The target is a group I truncated hemoglobin from an uncultured Roseobacter species. The site is largely helical, with hydrophobic target residues such as Leu19, Leu26, Met40 and Met44 alongside the charged Arg16, Glu23 and Asp27.

Target sequence: MSSTFQKYGGFGAVSRVVLSFYEKVLDSDIVGHHFDGVDMPPLMDHQTKFVSALMGGPHAMTDDRLAHVHHALEITVAEFEEIVGLLSEAMREHGMAEADIRQVARDFEARRGFILRPGVQ

The binder is a nanobody, starting from: QVQLVETGGGLVQPGGSLRLSCAASGFSFGFRAMGWARQVPGKGLEWVSYIDVFGNAEYQDSVKGRFTISRDNAKSTVYLQMNSLKPEDTAVYYCATGGARRFRNLEGLSWGQGTQVTVSS

Numbering is sequential along each chain and follows no antibody scheme. All structures and outcomes here come from computation, with none measured experimentally.

## Candidate 1: position 31

Think of p.Phe31Gln as a large downgrade to predicted binding. In the parent, CDR1 Phe31 nestles among target Leu19, Tyr22, Leu26, Met40, Pro41 and Met44; with glutamine, the nanobody cannot be placed reliably. A polar amide is probably a poor substitute for a ring on this greasy patch. Phe31 stays.

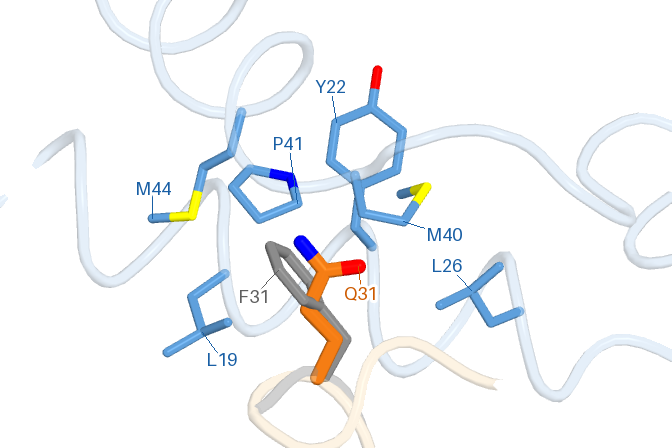
The p.Phe31Gln variant is overlaid on the parent's pose, with the old side chain gray, the new one orange and target residues, including Leu19, Met40 and Met44, blue. The close-ups each come from a single predicted structure, whose polar contacts are dashed; some don't hold up in repeat predictions, and the text doesn't count them.

## Candidate 2: positions 33 and 54

Against the target, p.Ala33Gly + p.Phe54Thr makes for an essentially unchanged binder in the model. CDR2 Thr54 only grazes target Arg16, Leu19, Ser20 and His94, where phenylalanine packs, while binder Gly33 (through its backbone) and Tyr50 gain hydrogen bonds to target Glu23.

Elsewhere, binder Asp52 approaches the like-charged Glu23, and three binder-to-target contacts disappear: Phe31 to Tyr22, Ala100 to Glu23 and Arg101 to Asp27. Gains and losses may cancel. Neither substitution is kept.

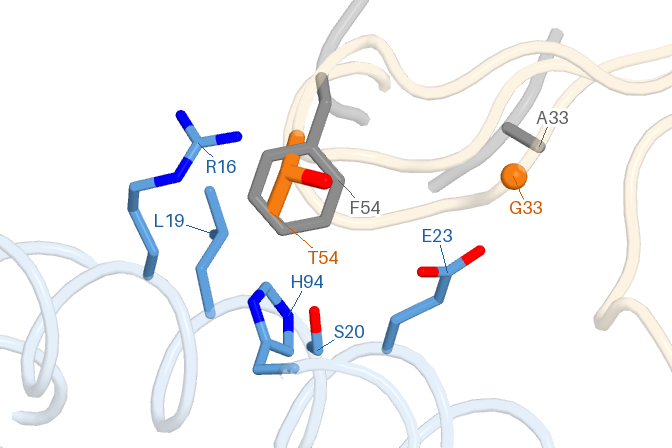
The pair p.Ala33Gly + p.Phe54Thr is shown with target Arg16, Leu19, Ser20, Glu23 and His94.

## Candidate 3: positions 54 and 56

The predicted consequence of p.Phe54Asn + p.Asn56Asp is strengthened binding. In CDR2, Asn54 gives up the ring's broader packing but still rests against target Arg16, hydrogen bonding to its backbone and to target Ser20. Binder Asp56 forms a salt bridge with Arg16, where asparagine has no stable contact. Binder Phe31 loses target Tyr22.

Polar partners plausibly suit this polar stretch of helix, though neither substitution can be credited separately. Both enter the parent.

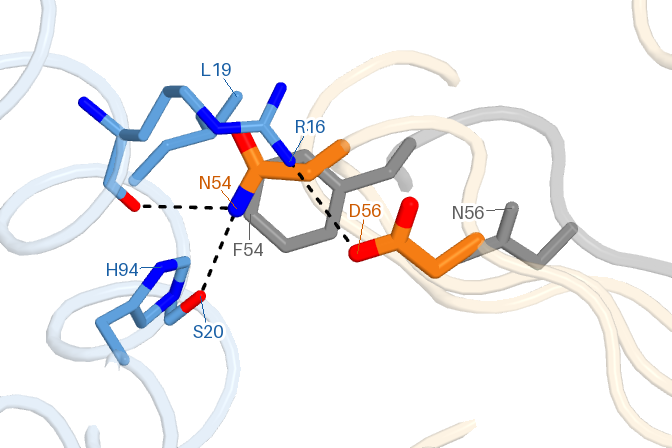
The pair p.Phe54Asn + p.Asn56Asp appears beside target Arg16, Leu19, Ser20 and His94.

## Candidate 4: positions 53 and 99

In terms of modelled binding, p.Val53Leu + p.Gly99Lys is a long step backward from the parent. CDR2 Val53 lies against target Leu19 and Glu23, and the backbone of CDR3 Gly99 hydrogen bonds to target Asp27. The variant has no dependable binding mode. Either larger side chain might crowd the interface, and both are dropped.

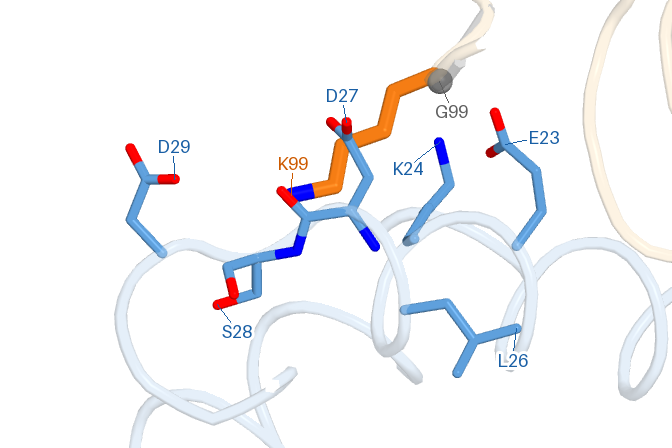
Overlaid on the parent's pose, p.Gly99Lys is shown near target Glu23, Leu26 and Asp27.

## Candidate 5: positions 98 and 100

Given p.Gly98Pro + p.Ala100Val, the model would expect sharply diminished binding. In the parent's CDR3, Gly98 skims target Glu23 and Asp27, and the Ala100 backbone hydrogen bonds to that glutamate. No convincing complex emerges for the variant. Proline and branched valine both restrict the backbone, so either could distort the loop. The parent stands.

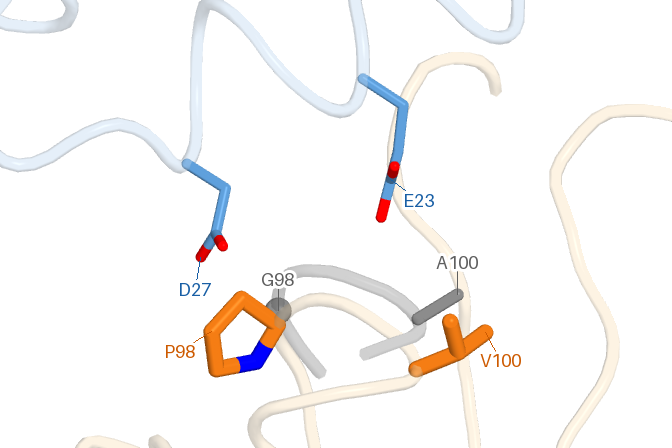
The pair p.Gly98Pro + p.Ala100Val is superimposed on the parent's pose beside target Glu23 and Asp27.

## Candidate 6: position 56

Think of p.Asp56Trp as an upgrade to predicted binding. This CDR2 position trades its salt bridge with target Arg16 for packing against target His94. The broad indole may offer more than a charge pair that competes with water. Trp56 is carried forward.

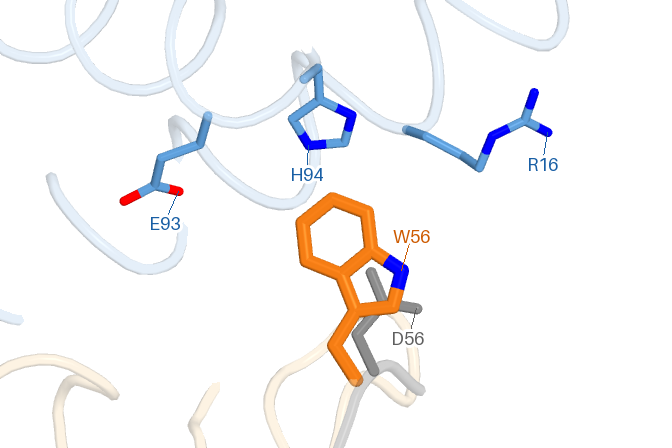
The substitution p.Asp56Trp is drawn with target Arg16, Glu93 and His94.

## Candidate 7: position 53

Against the target, p.Val53Leu makes for a far worse predicted binder. Valine's fit against target Leu19 and Glu23 gives way to an uncertain placement of the whole nanobody. Leucine is also hydrophobic, so size or shape is the likely problem, and this substitution could suffice to explain candidate 4. Val53 stays.

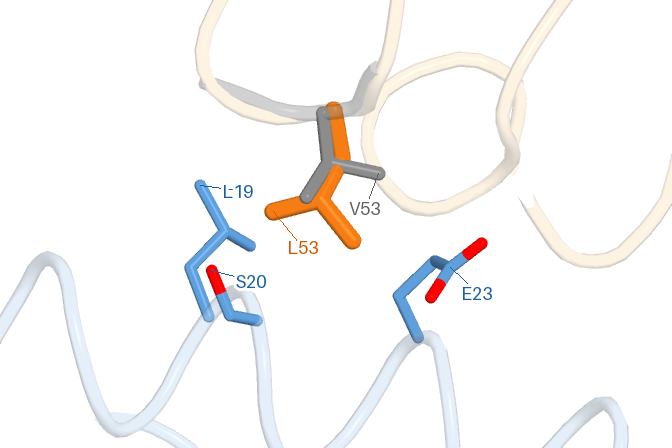
Set onto the parent's pose, p.Val53Leu appears with target Leu19, Ser20 and Glu23.

## Candidate 8: positions 28 and 31

The computed consequence of p.Ser28Lys + p.Phe31Tyr is stronger binding. Where CDR1 Ser28 merely brushes target Met40, Lys28 lies against it and hydrogen bonds to the backbone of target Phe35. Binder Tyr31 keeps the parent's contacts with target Leu19, Met40 and Met44 and adds Leu26. Longer reach together with a preserved aromatic ring may explain the gain. Both join the parent.

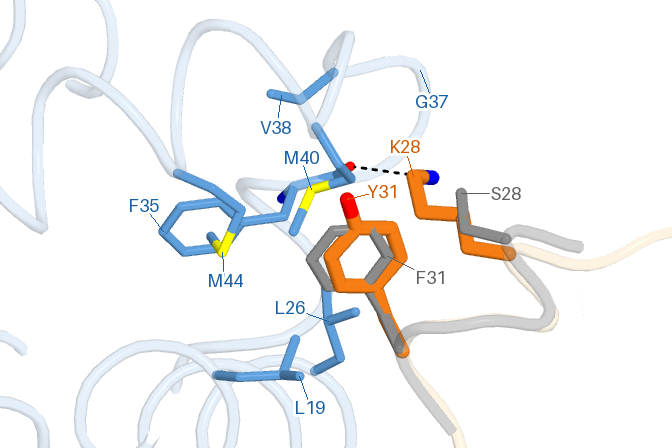
The pair p.Ser28Lys + p.Phe31Tyr is shown among target Leu19, Leu26, Phe35, Met40 and Met44.

## Candidate 9: positions 31 and 101

For predicted binding, p.Tyr31Trp + p.Arg101Lys is a major step back from the parent. Binder Trp31 retains tyrosine's contacts and adds target Tyr22, but CDR3 Lys101 hardly reaches target Asp27, losing arginine's salt bridge. That loss is a plausible cause, although candidate 2 loses the same bridge at little net cost, and tryptophan's bulk may also matter. Neither is retained.

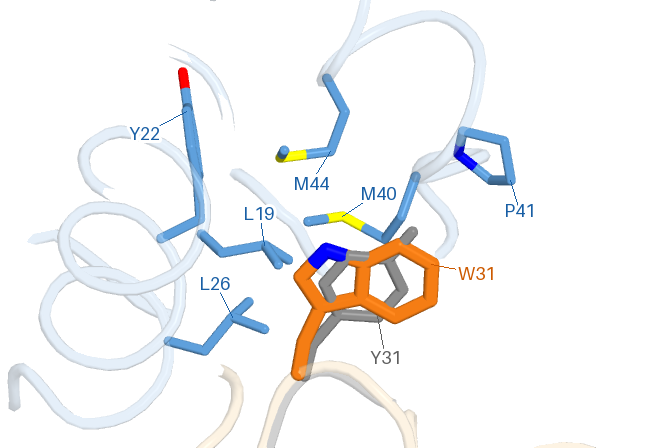
The substitution p.Tyr31Trp is drawn among target Leu19, Tyr22, Leu26, Met40 and Met44.

## Candidate 10: position 28

Given p.Lys28Val, the model would expect diminished binding. The hydrogen bond to target Phe35 and the packing against target Met40 both vanish. Valine is apparently too short and has no side-chain donor, which supports a contribution from lysine in candidate 8. Lys28 stays.

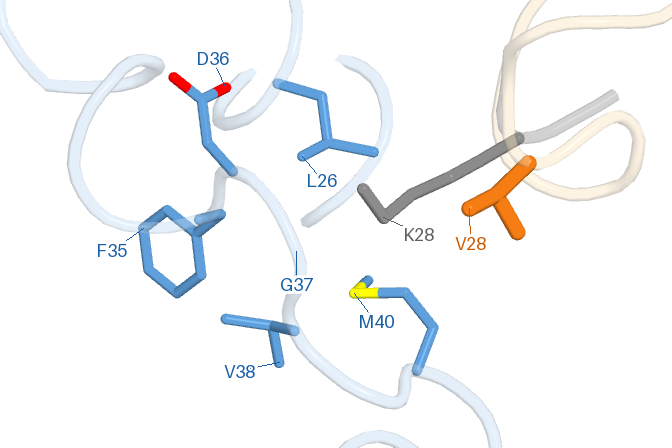
The substitution p.Lys28Val appears with target Phe35, Gly37, Val38 and Met40.

## Candidate 11: positions 53 and 102

Think of p.Val53Leu + p.Arg102Tyr as a severe downgrade to expected binding. In the parent, CDR3 Arg102 engages target Asp27 through a salt bridge, packing and a hydrogen bond to the aspartate's backbone, while binder Val53 meets target Leu19 and Glu23. The variant finds no trustworthy pose. Leu53 does that alone, so tyrosine's own effect is unknown. Both are discarded.

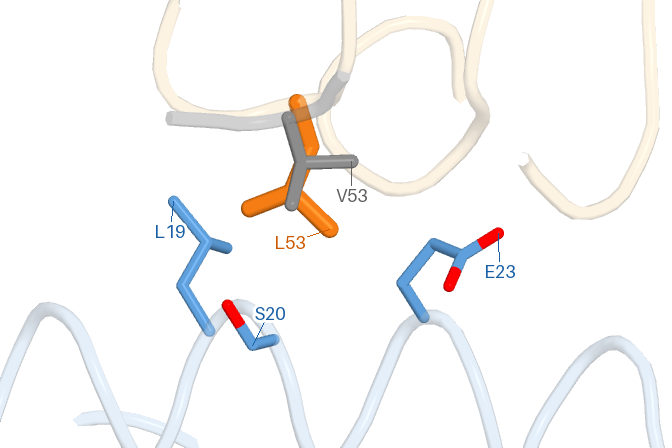
The p.Val53Leu substitution is overlaid on the parent's pose near target Leu19, Ser20 and Glu23.

## Candidate 12: positions 53 and 101

In the model, p.Val53Ile + p.Arg101Tyr makes for a much worse binder. No reliable complex remains to compare with the parent's. Isoleucine adds bulk where valine meets target Leu19 and Glu23, and tyrosine removes the charge paired with target Asp27. Either could be responsible, and neither is kept.

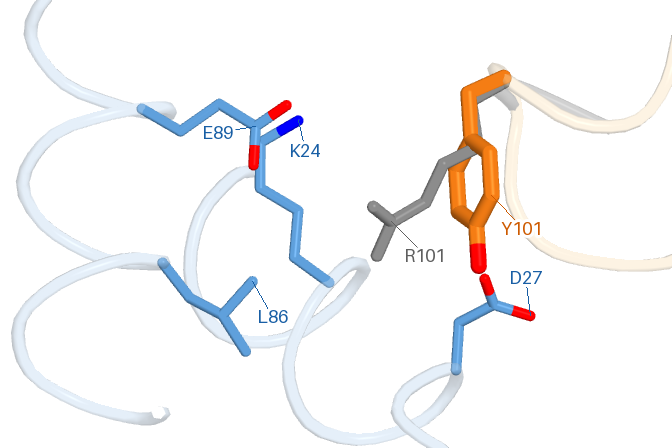
Placed on the parent's pose, p.Arg101Tyr is shown with target Lys24, Asp27, Leu86 and Glu89.

## Candidate 13: position 99

The predicted consequence of p.Gly99Arg is greatly weakened binding. Glycine hydrogen bonds to target Asp27 through its backbone, whereas the arginine variant cannot be positioned with confidence. A positive charge looks attractive near aspartate, but this close approach probably leaves no room for a long side chain. Gly99 stays.

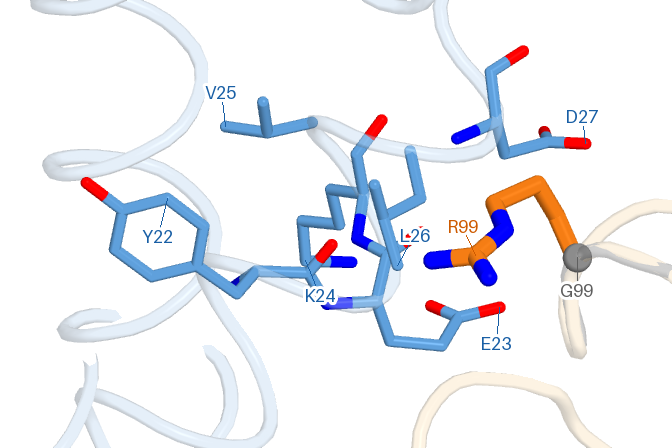
The p.Gly99Arg variant is superimposed on the parent's pose along target Tyr22 through Asp27.

## Candidate 14: positions 30 and 100

In terms of computed binding, p.Gly30Asp + p.Ala100Arg falls far behind the parent. There, CDR1 Gly30 grazes target Leu19 and the CDR3 Ala100 backbone bonds to target Glu23; the variant's placement is unresolved. A charge beside leucine or crowding around the backbone bond could each explain it. Both substitutions are dropped.

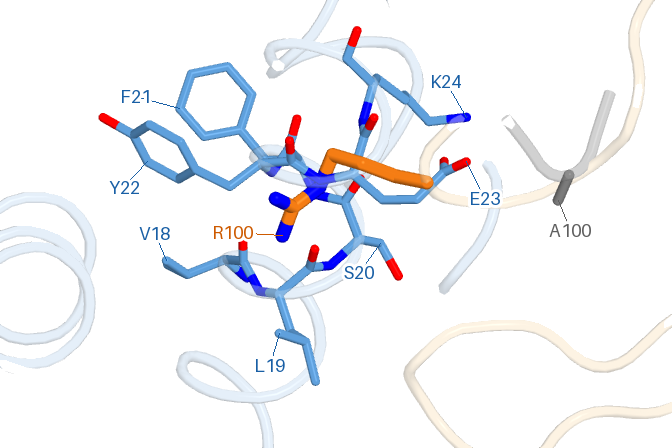
Overlaid on the parent's pose, p.Ala100Arg appears beside target Val18 through Lys24.

## Candidate 15: position 98

Given p.Gly98Leu, the model would expect greatly diminished binding. Glycine has only faint contact with target Glu23 and Asp27, yet leucine leaves no credible pose. The contacts do not explain this; CDR3 may need glycine's compactness or flexibility. Gly98 stays.

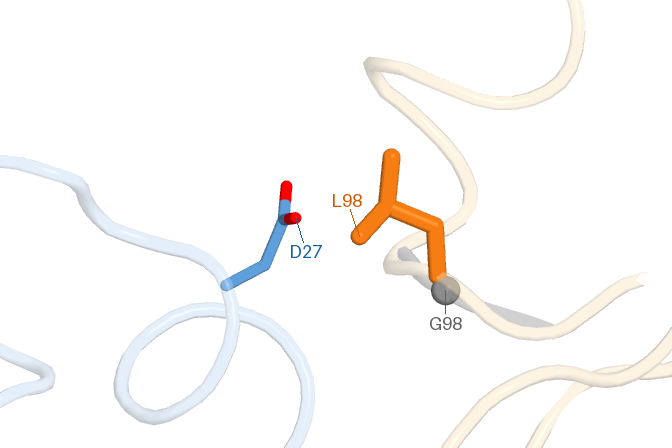
The substitution p.Gly98Leu is shown with target Asp27.

## Candidate 16: positions 30 and 33

Think of p.Gly30Phe + p.Ala33Pro as a downgrade to predicted binding. Both CDR1 positions move from glancing contact to packing, Phe30 against target Leu19 and Pro33 against target Glu23. The added contacts do not account for the decline, which might reflect loop strain. Neither is adopted.

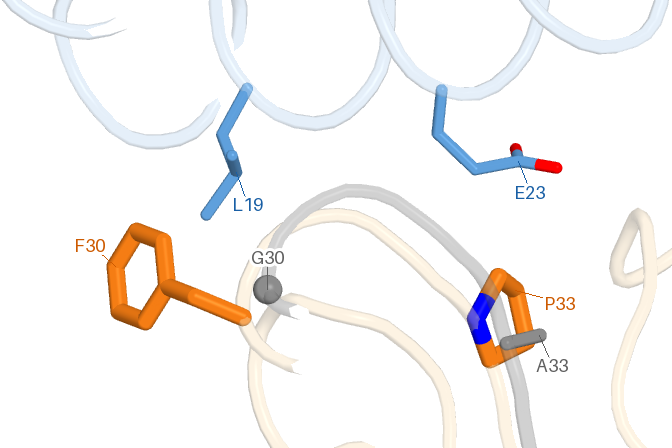
The pair p.Gly30Phe + p.Ala33Pro is drawn with target Leu19 and Glu23.

## The resulting design

The best design is candidate 8, which carries p.Ser28Lys + p.Phe31Tyr + p.Phe54Asn + p.Asn56Trp relative to the start. Its predicted binding is far better than the starting nanobody's, with moderate confidence in the modelled interface.

Final sequence: QVQLVETGGGLVQPGGSLRLSCAASGFKFGYRAMGWARQVPGKGLEWVSYIDVNGWAEYQDSVKGRFTISRDNAKSTVYLQMNSLKPEDTAVYYCATGGARRFRNLEGLSWGQGTQVTVSS

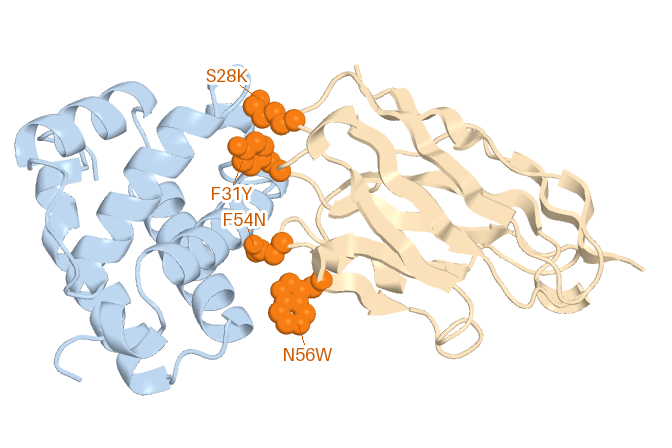
The whole final complex shows the target in pale blue and the binder in pale orange, with side chains that differ from the start as orange spheres.

In CDR1, the predictions favor phenylalanine or tyrosine at 31 on the target's Leu19, Leu26, Met40 and Met44 patch, and lysine at 28 reaching target Phe35 and Met40. In CDR2, they favor compact valine at 53, hydrogen-bonding asparagine at 54 beside target Arg16 and Ser20, and tryptophan at 56, although its contact with target His94 is not evident in the final model. In CDR3, they favor keeping the small Gly98, Gly99 and Ala100, so the backbone can meet target Glu23 and Asp27. Binder Arg101 and Arg102 pair with that aspartate and look worth preserving, though neither is tested alone.

The predictions argue against a polar amide at binder position 31, a short hydrophobic residue at 28, leucine at 53 and bulk at 98 through 100, even when its charge complements the target.